Designing a minibinder for a WbuC-type cupin protein from Rhodospirillales

The target is a WbuC cupin domain-containing protein from Rhodospirillales, annotated as a metalloprotein; cupins are compact beta-barrel proteins, many of which hold a metal ion. Its sequence may be one domain of a longer chain.

Target sequence: MRTIDSRELADLTAAAAERPRRRLNINLHQDAADSVQRMVIAFEPETYIRPHRHPAQFETFILLRGRGTLLSFADDGRVETLVELAEDRVRVVEIPPGTWHSLVSRAEGTLVVEVKPGPYQPTAEADFAAWAPPEGHKDTDRCRDWMAQCTIGERYTHRA

The site combines strand residues with the loops around them. Arg19, Arg21, Arg23, Arg50 and Lys116 supply positive charge, while Glu59, Glu125 and Glu135 supply negative charge. Between them lie less polar surfaces, including Tyr120, Phe128 and Pro134, and several histidines. A binder here must match charges closely and still fill the greasy gaps.

The starting binder is a 64-residue helical protein that meets the target through its first twelve residues, the stretch around residues 37 to 43, and one residue of its last helix.

Starting binder: MELDLTKEYILAFIEEYKDKLPEEELFKKFRKDIYETYKDEPYFKQEQLENMYERLKELYKELQ

Computed backbone of the complex, before any changes:
Amino acid sequence: MRTIDSRELADLTAAAAERPRRRLNINLHQDAADSVQRMVIAFEPETYIRPHRHPAQFETFILLRGRGTLLSFADDGRVETLVELAEDRVRVVEIPPGTWHSLVSRAEGTLVVEVKPGPYQPTAEADFAAWAPPEGHKDTDRCRDWMAQCTIGERYTHRA
Amino acid sequence: MELDLTKEYILAFIEEYKDKLPEEELFKKFRKDIYETYKDEPYFKQEQLENMYERLKELYKELQ
């Protein structure tokens, strides 16, 4: 039996805040070959998660602490859904296979559990949204900030 | 979780730094940035870093 207590969660949050990506996870599965991938993820408001899809995998997110916005997008990049993850709002969301999506932390110390089928599959280049800046790009902060405040029907636009 | 190790990342990196750093320093920065960004990801491997570095060198030459 494996447990993750409140001290381990606090340590994960503190460590995540110091990483370049402002995120860090604890895997509950043993390795990439496990048929069920499940992890605790700490991520901060500064974290950029490039909009992407998993053609054959669902993803279940369970909020443990904090706040987040889960977004889905149409193929052309229009925002289709906005789900507010919070203690008093949605606590569990599942993303069907093939759905373009992203996630933004709305509070310091946000923690989620992610569950998806394994084995681990790296996201193919075509399964990152072409309209969104790649991680590391100078525009990622602007895109993340837009995702934090956008409304259904909007598309991300680049400023010159 | 997602390792955005893509051609788009490489092209954006070259565009940002080609006029700011000489080739040798640009290549060194690329390796350092990738490593520092992903070193704590459980499935990030040295092979992926080397693959991205070789792709960088190829694309850099094509854009000169």
């Amino acid at each position: 039996m494996r447990t993750i207590d409140s001290r381990e969660l606090a340590d994960l949050t503190a460590a995540a805040a110091e990483r370049p990506r402002r995120r860090l996870n604890i895997n509950l599965h043993q390795d990439a070959a496990d048929s069920v991938q499940r992890m605790v993820i700490a991520f901060e408001p500064e974290t950029y998660i490039r909009p992407h899809r998993h053609p054959a995998q669902f993803e279940t997110f369970i909020l443990l602490r904090g706040r987040g916005t889960l977004l889905s997008f149409a193929d052309d990049g229009r925002v289709e859904t906005l789900v507010e993850l919070a203690e008093d709002r949605v606590r569990v969301v599942e993303i069907p296979p093939g759905t373009w999506h992203s996630l933004v932390s709305r509070a310091e110390g946000t923690l989620v559990v992610e569950v998806k089928p394994g084995p681990y599959q790296p996201t193919a280049e075509a399964d990152f949204a072409a309209w969104a800046p790649p991680e590391g790009h100078k525009d990622t902060d602007r895109c993340r900030d837009w995702m934090a405040q956008c409304t259904i029907g909007e598309r991300y636009t680049h400023r010159a | 979780m997602e390792l955005d190790l893509t051609k788009e990342y490489i092209l954006a990196f070259i565009e940002e730094y080609k006029d700011k750093l000489p080739e040798e320093e640009l290549f060194k920065k690329f390796r350092k940035d990738i490593y520092e960004t992903y070193k704590d990801e459980p499935y990030f491997k040295q092979e992926q870093l080397e693959n991205m570095y070789e792709r960088l060198k190829e694309l850099y030459k094509e854009l000169q």

All structures and binding changes described here come from computer prediction; nothing has been measured in the lab. The starting binder is the first reference, and each mutant is compared with the reference of the moment.

The first mutant carries one substitution, glutamate 8 to alanine, in the binder's first helix. It is predicted to impair binding severely. In the reference, Glu8 forms a salt bridge with target Arg50 and rests against Pro134. Alanine has no charge to offer Arg50, which probably explains the loss, though the mutant's own pose is too uncertain to read. The reference stays.

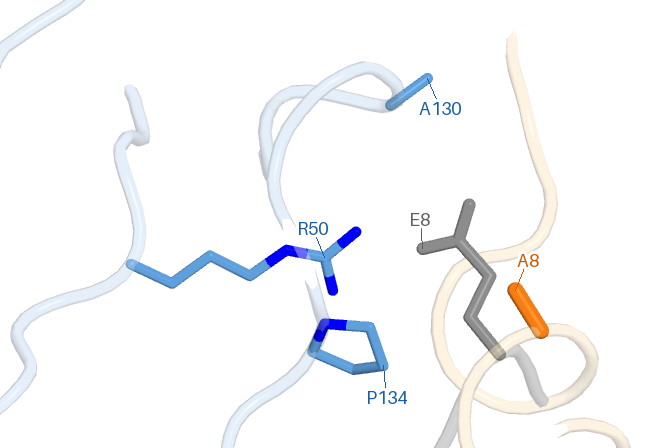
Glutamate 8 to alanine, laid onto the earlier pose, near target Arg50, Ala130 and Pro134; the old side chain is gray, the new one orange and the target blue. These views use one predicted model apiece and draw its polar contacts as dashes; the text counts only contacts that most of the models share.

The next mutant pairs threonine 6 to asparagine with aspartate 40 to tyrosine. Binding is again predicted to be severely impaired. Thr6 sits against target Glu125 and Phe128, and Asp40 pairs with Arg19. Tyrosine cannot replace that negative charge, a likely part of the problem, but the two substitutions are not separated. The reference is unchanged.

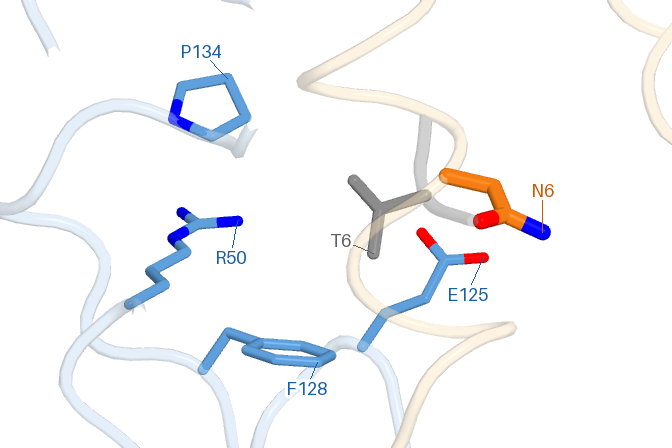
Threonine 6 to asparagine, laid onto the earlier pose, near target Arg50, Glu125, Phe128 and Pro134.

Now glutamate 8 becomes isoleucine and glutamate 41 becomes lysine. The mutant is predicted to bind far worse than the reference, which is kept. Glu8 faces Arg50 and Glu41 faces Arg21, both in salt bridges. Isoleucine is uncharged and lysine would set positive against positive, so both changes look unfavorable, although their shares cannot be told apart.

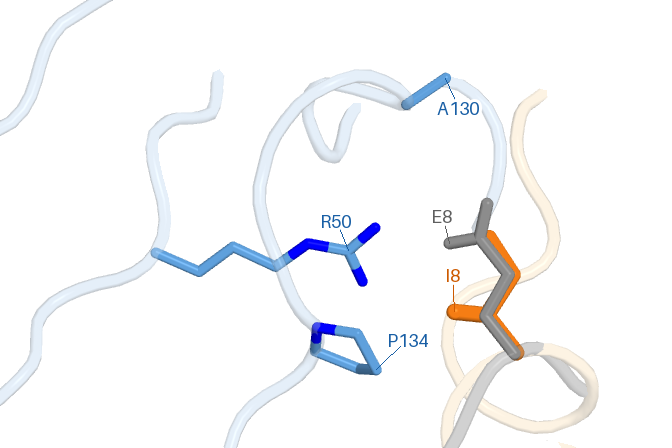
Glutamate 8 to isoleucine, laid onto the earlier pose, near target Arg50, Ala130 and Pro134.

A gentler pair follows: glutamate 36 to aspartate and aspartate 40 to glutamate. Even so, a severe impairment is predicted, and the reference holds. Glu36 has only a marginal contact with target Pro20, while Asp40 pairs with Arg19. Both substitutions keep the negative charge and alter only side-chain length. The contacts do not explain so large an effect.

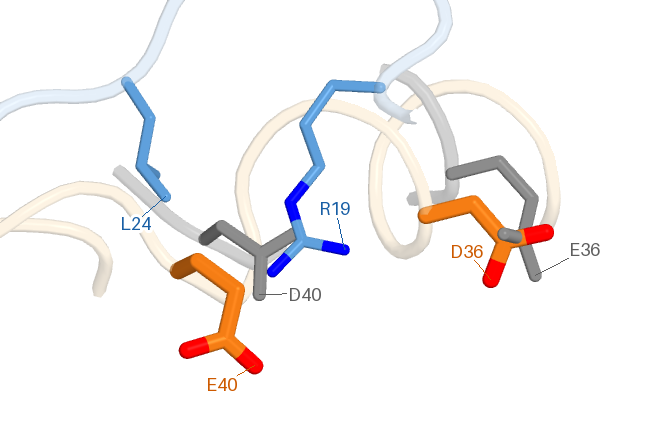
Aspartate 40 to glutamate and glutamate 36 to aspartate, near target Arg19 and Leu24.

Aspartate 4 to glutamate, in the binder's leading loop, is tested alone. It is predicted to impair binding, clearly but less drastically than the mutants before it, and is not kept. Asp4 makes a salt bridge with Arg50, a hydrogen bond to the backbone of Glu135, and contacts with Phe128 and Pro134. Glutamate preserves all of these, yet its charge now lies close to that of Glu135, and this repulsion may be the cost. Elsewhere, Glu2 exchanges its hydrogen bond with His52 for one with Thr123, and Tyr43 loses its bond to the backbone of Ala32.

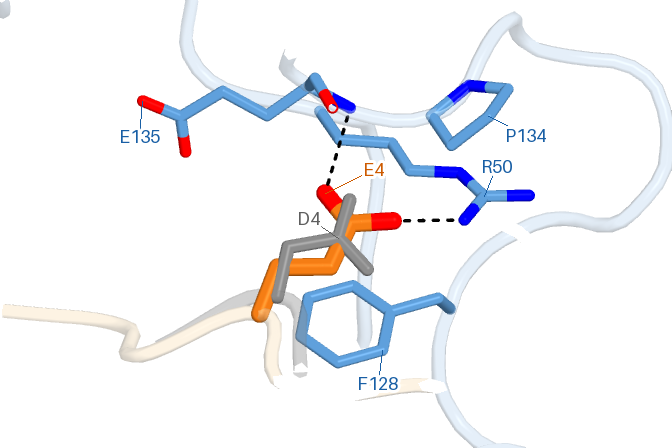
Aspartate 4 to glutamate, near target Arg50, Phe128, Pro134 and Glu135.

Methionine 1 to arginine changes the binder's first residue. The predicted effect is a severe impairment, so the reference remains. Met1 lies against target Met39 and Ile41, both greasy. A charged arginine is probably a poor match for that surface, but no reliable pose shows where it goes.

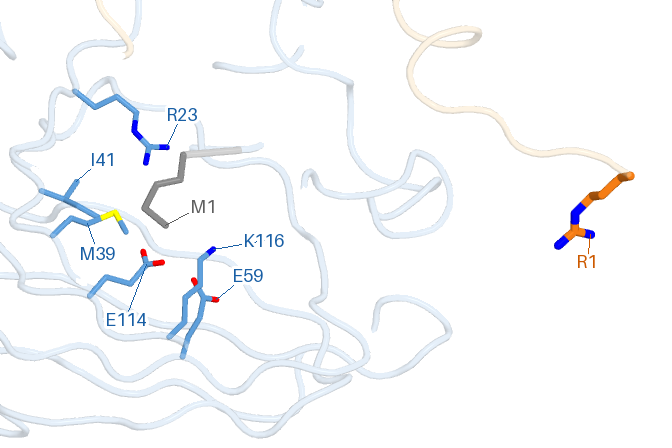
Methionine 1 to arginine, laid onto the earlier pose, near target Arg23, Met39, Ile41, Glu59, Glu114 and Lys116.

The following mutant combines leucine 3 to asparagine with arginine 55 to glutamate. It, too, is predicted to bind far worse and is dropped. Leu3 only grazes Arg21, Tyr120 and Phe128, whereas Arg55, in the last helix, forms a salt bridge with Glu125. Glutamate there would oppose like charge with like, the more obvious fault of the two, though this pair alone cannot prove it.

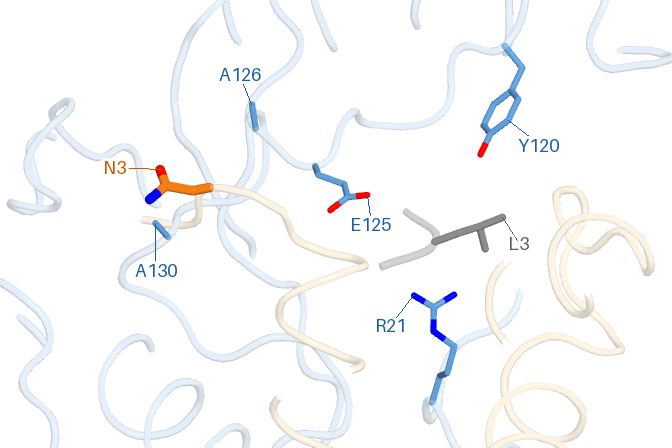
Leucine 3 to asparagine, laid onto the earlier pose, near target Arg21, Tyr120, Glu125, Ala126 and Ala130.

Glutamate 2 to arginine comes with leucine 3 to alanine. Severely impaired binding is predicted, and neither substitution is carried forward. Through its backbone, Glu2 hydrogen-bonds to Arg21; it also hydrogen-bonds to His52 and touches Phe128. Arginine would ease the like charge near Glu59, but it is large and reverses the charge in a place also lined by Arg21. That may outweigh any relief, and the effect of trimming Leu3 is not isolated.

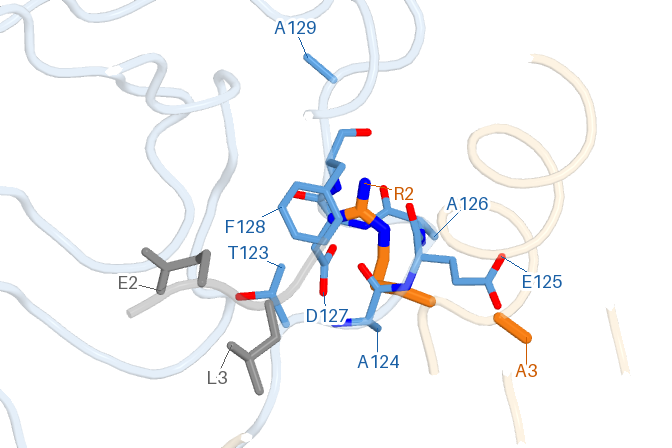
Glutamate 2 to arginine and leucine 3 to alanine, laid onto the earlier pose, near target residues 123 to 129.

Arginine 55 to asparagine is made by itself. Binding is predicted to be severely impaired, and the reference stands. Asparagine is polar but neutral, so it cannot form the salt bridge that Arg55 makes with Glu125. Removing the positive charge thus seems damaging enough, without any need to reverse it.

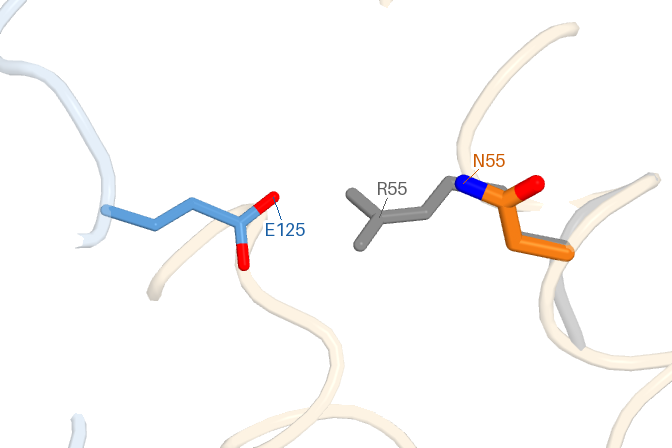
Arginine 55 to asparagine, laid onto the earlier pose, near target Glu125.

Leucine 59 to isoleucine lies in the last helix. This mutant is predicted to improve binding clearly, and it becomes the new reference. Neither side chain has a steady contact with the target. The one contact gained is Tyr9 resting on Pro134, so the benefit may be indirect; the contacts do not settle it.

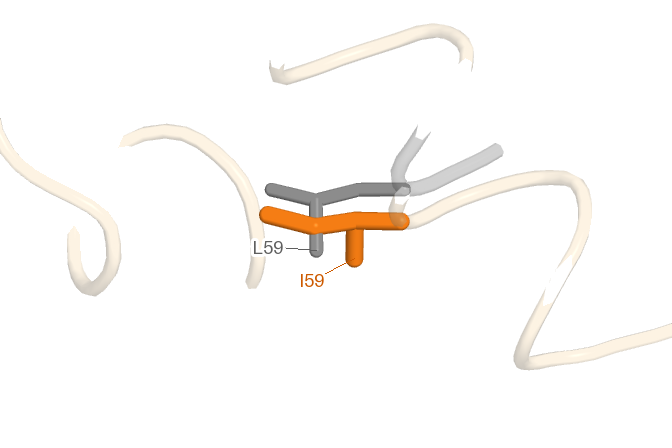
Leucine 59 to isoleucine, with no target residue close enough to be drawn.

With Ile59 in place, threonine 6 is changed to serine. The mutant is predicted to impair binding plainly, and the reference keeps Thr6. Serine retains the hydroxyl and the contact with Glu125 but loses the one with Phe128. The missing methyl group is a reasonable suspect. Met1 newly touches Asn25, without making up the difference.

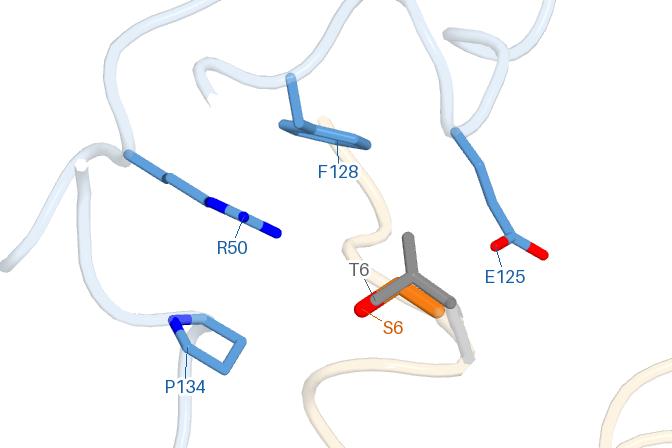
Threonine 6 to serine, near target Arg50, Glu125, Phe128 and Pro134.

The same threonine 6 to serine is then joined by glutamate 41 to aspartate. Predicted binding is severely impaired, a larger drop than serine gives alone, and the reference stays put. Glu41 pairs with Arg21. Aspartate keeps the charge but is shorter, so it may reach Arg21 less well; the added harm points to this position, or to the combination.

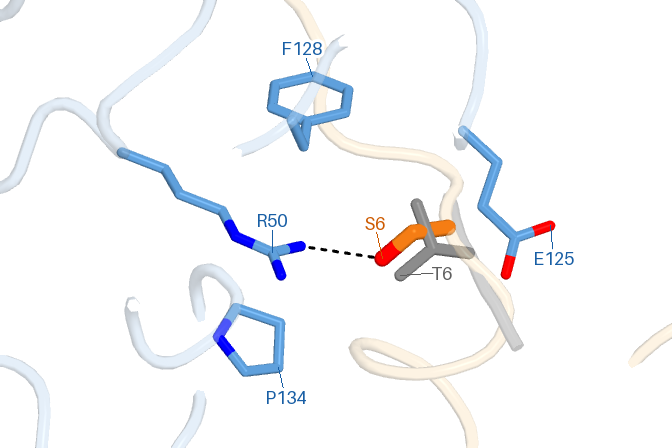
Threonine 6 to serine, in the mutant that also carries aspartate 41, near target Arg50, Glu125, Phe128 and Pro134.

Next, glutamate 2 becomes proline and threonine 6 becomes isoleucine. The mutant is predicted to impair binding severely and is set aside. In this reference Glu2 also forms a salt bridge with Lys116, beside its bonds to Arg21 and His52. Proline is neutral and rigid, and isoleucine lacks the hydroxyl of Thr6. Either could hurt, and the test does not say which does.

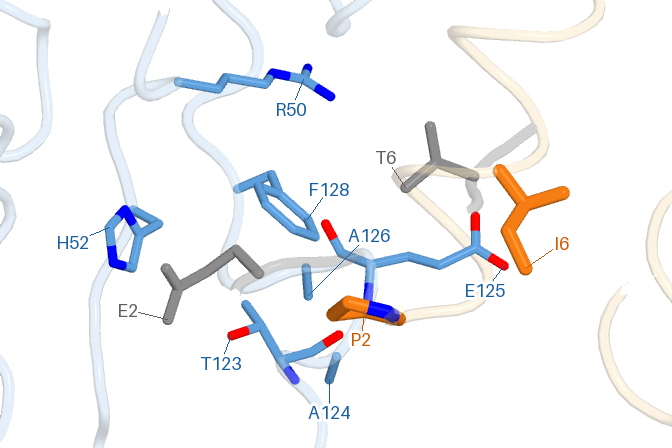
Glutamate 2 to proline and threonine 6 to isoleucine, laid onto the earlier pose, near target Arg50, His52, Glu125 and Phe128.

Glutamate 8 to alanine is repeated on the Ile59 background. Once more a severe impairment is predicted, and Glu8 is retained. The salt bridge with Arg50 is again what alanine cannot supply, so the need for a charge here appears not to depend on residue 59.

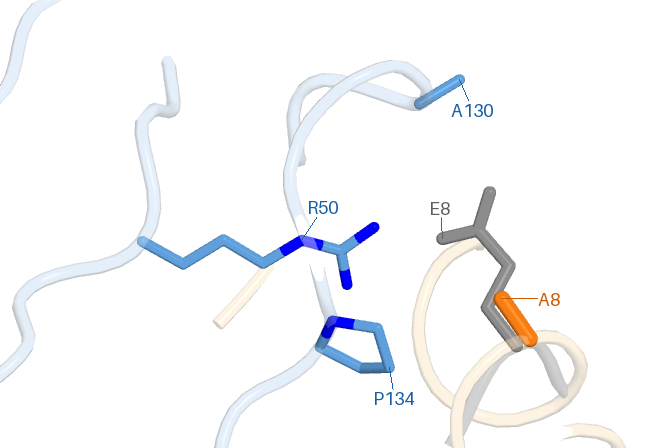
Glutamate 8 to alanine, laid onto the earlier pose, near target Arg50, Ala130 and Pro134.

Glutamate 2 to aspartate is combined with tyrosine 43 to phenylalanine. Predicted binding falls severely, leaving the reference as it was. Tyr43 hydrogen-bonds to His29 and to the backbone of Ala32 while lying against Asp31 and Tyr120. Phenylalanine keeps the ring but not the hydroxyl, so lost hydrogen bonds are a plausible cause, with the shorter acid at position 2 a possible second.

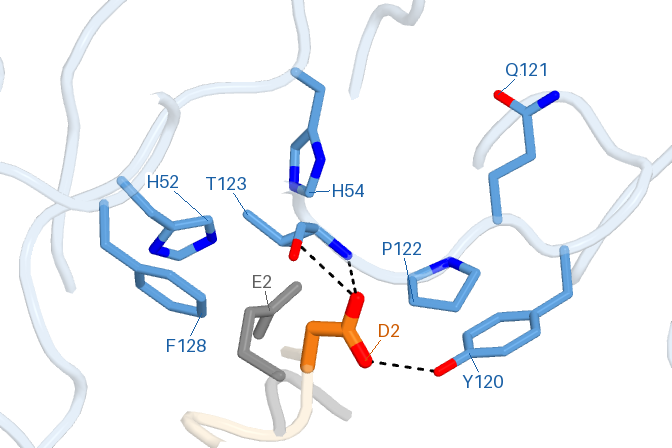
Glutamate 2 to aspartate, near target His52, His54, Tyr120, Thr123 and Phe128.

Another pair takes glutamate 2 to alanine and alanine 12 to isoleucine. It is predicted to bind far worse, and the reference persists. Alanine removes the acid that meets Lys116 and His52. Ala12 rests on His137, where the bulkier isoleucine may crowd the surface. The two effects remain entangled.

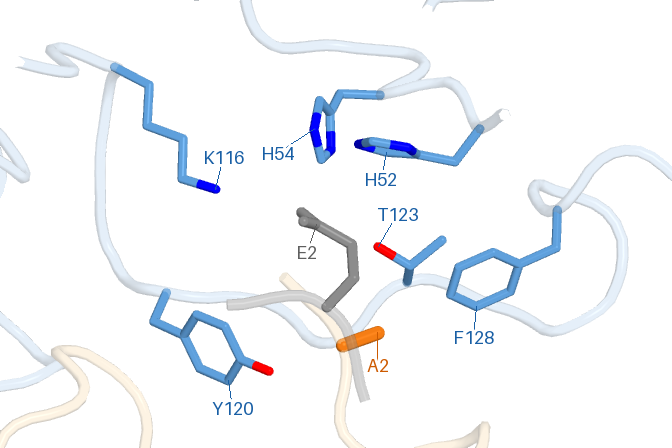
Glutamate 2 to alanine, near target His52, His54, Lys116, Tyr120, Thr123 and Phe128.

Leucine 3 to proline is tried together with glutamate 8 to alanine. The prediction is a severe impairment, and nothing is carried over. Since alanine 8 alone already brings a loss of this order, the absent partner for Arg50 could account for it. Little can be learned about proline 3, which replaces a residue that only brushes Tyr120 and Phe128.

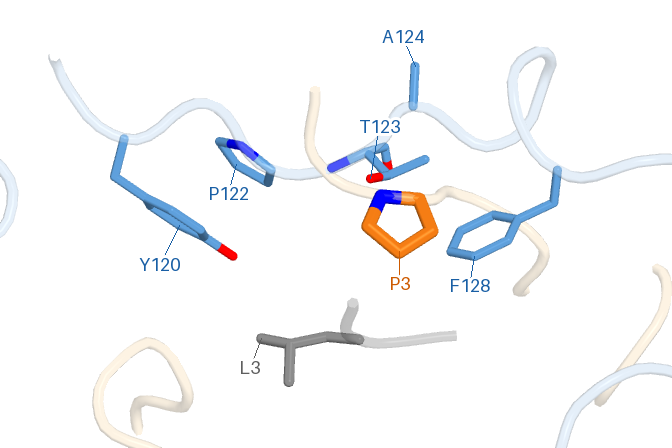
Leucine 3 to proline, laid onto the earlier pose, near target Tyr120, Pro122, Thr123, Ala124 and Phe128.

Threonine 6 to serine returns, now with tyrosine 9 to arginine. This mutant is predicted to improve binding greatly and becomes the reference. Ser6 again touches Glu125 but not Phe128. Arg9 gives up Tyr9's contacts with Pro134 and Gly136, stays against Glu135, and hydrogen-bonds to its backbone. Its positive charge plausibly suits this acidic spot. Glu8 now touches Pro134, and Tyr38 gains a hydrogen bond to Glu135. As serine 6 alone is unfavorable in the earlier background, arginine 9 or the pairing more likely brings the gain, but arginine 9 is not tested alone.

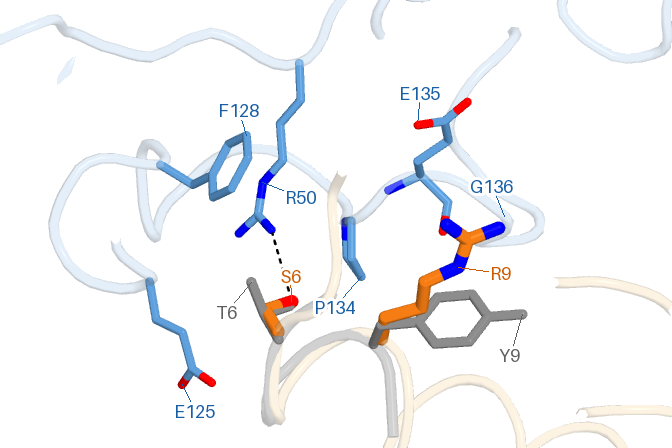
Tyrosine 9 to arginine and threonine 6 to serine, near target Arg50, Glu125, Phe128, Pro134, Glu135 and Gly136.

On this background, glutamate 8 becomes leucine and alanine 12 becomes methionine. Binding is predicted to be severely impaired, and the reference is kept. The modelled binder shifts, neither new side chain holds a steady contact with the target, and Asp4 loses Phe128. Leucine cannot pair with Arg50, which may help to release the helix; the larger residue at 12 may also contribute.

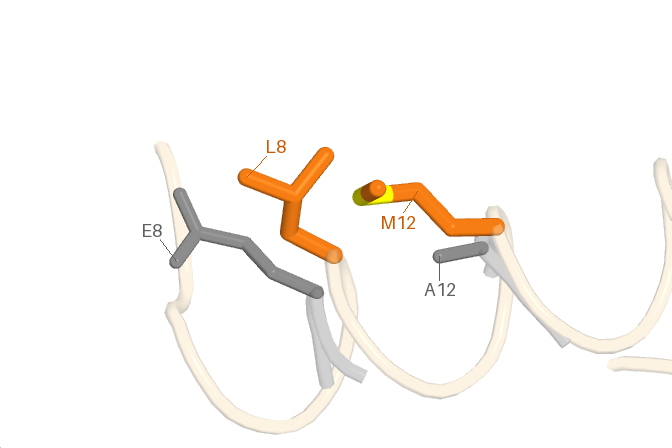
Glutamate 8 to leucine and alanine 12 to methionine, with the old binder laid onto the new pose and no target residue close enough to be drawn.

The best design is therefore the mutant with serine 6, arginine 9 and isoleucine 59, predicted to bind far better than the starting binder.

Final binder: MELDLSKERILAFIEEYKDKLPEEELFKKFRKDIYETYKDEPYFKQEQLENMYERLKEIYKELQ

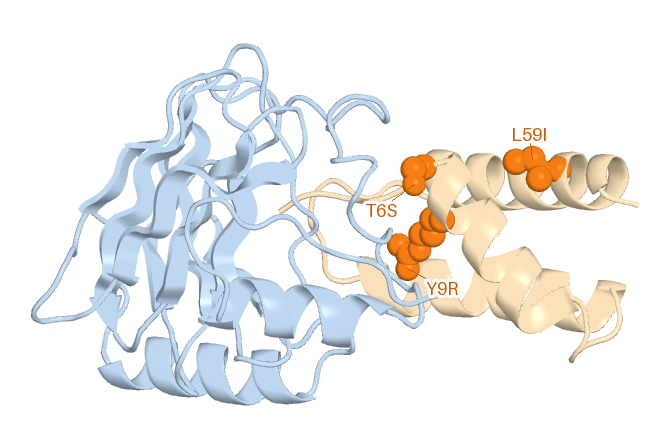
The whole final complex, target pale blue and binder pale orange, with the side chains that differ from the start as orange spheres.

Taken together, the predictions favor a binder that answers this target charge for charge. The firmest lessons come from substitutions made alone: an acid at position 8 for Arg50, and a positive residue at position 55 for Glu125. Position 4 favors aspartate over glutamate, which keeps the pairing with Arg50 but crowds Glu135. Position 1 favors greasy methionine over arginine.

Other lessons are less certain, because the substitutions came in pairs. Glutamate at position 2 and acids at 40 and 41, facing Arg19 and Arg21, look worth keeping, as do the tyrosine hydroxyl at 43 and a small residue at 12 against His137. Arginine at 9 looks well suited to the surface around Glu135. Position 6 depends on its surroundings: serine is unfavorable alone but acceptable beside arginine 9. Isoleucine 59 helps without touching the target, for reasons that remain open. What the predictions advise against is neutralizing or reversing a charge that already has a partner, and assuming that an acid of a different length will serve equally well.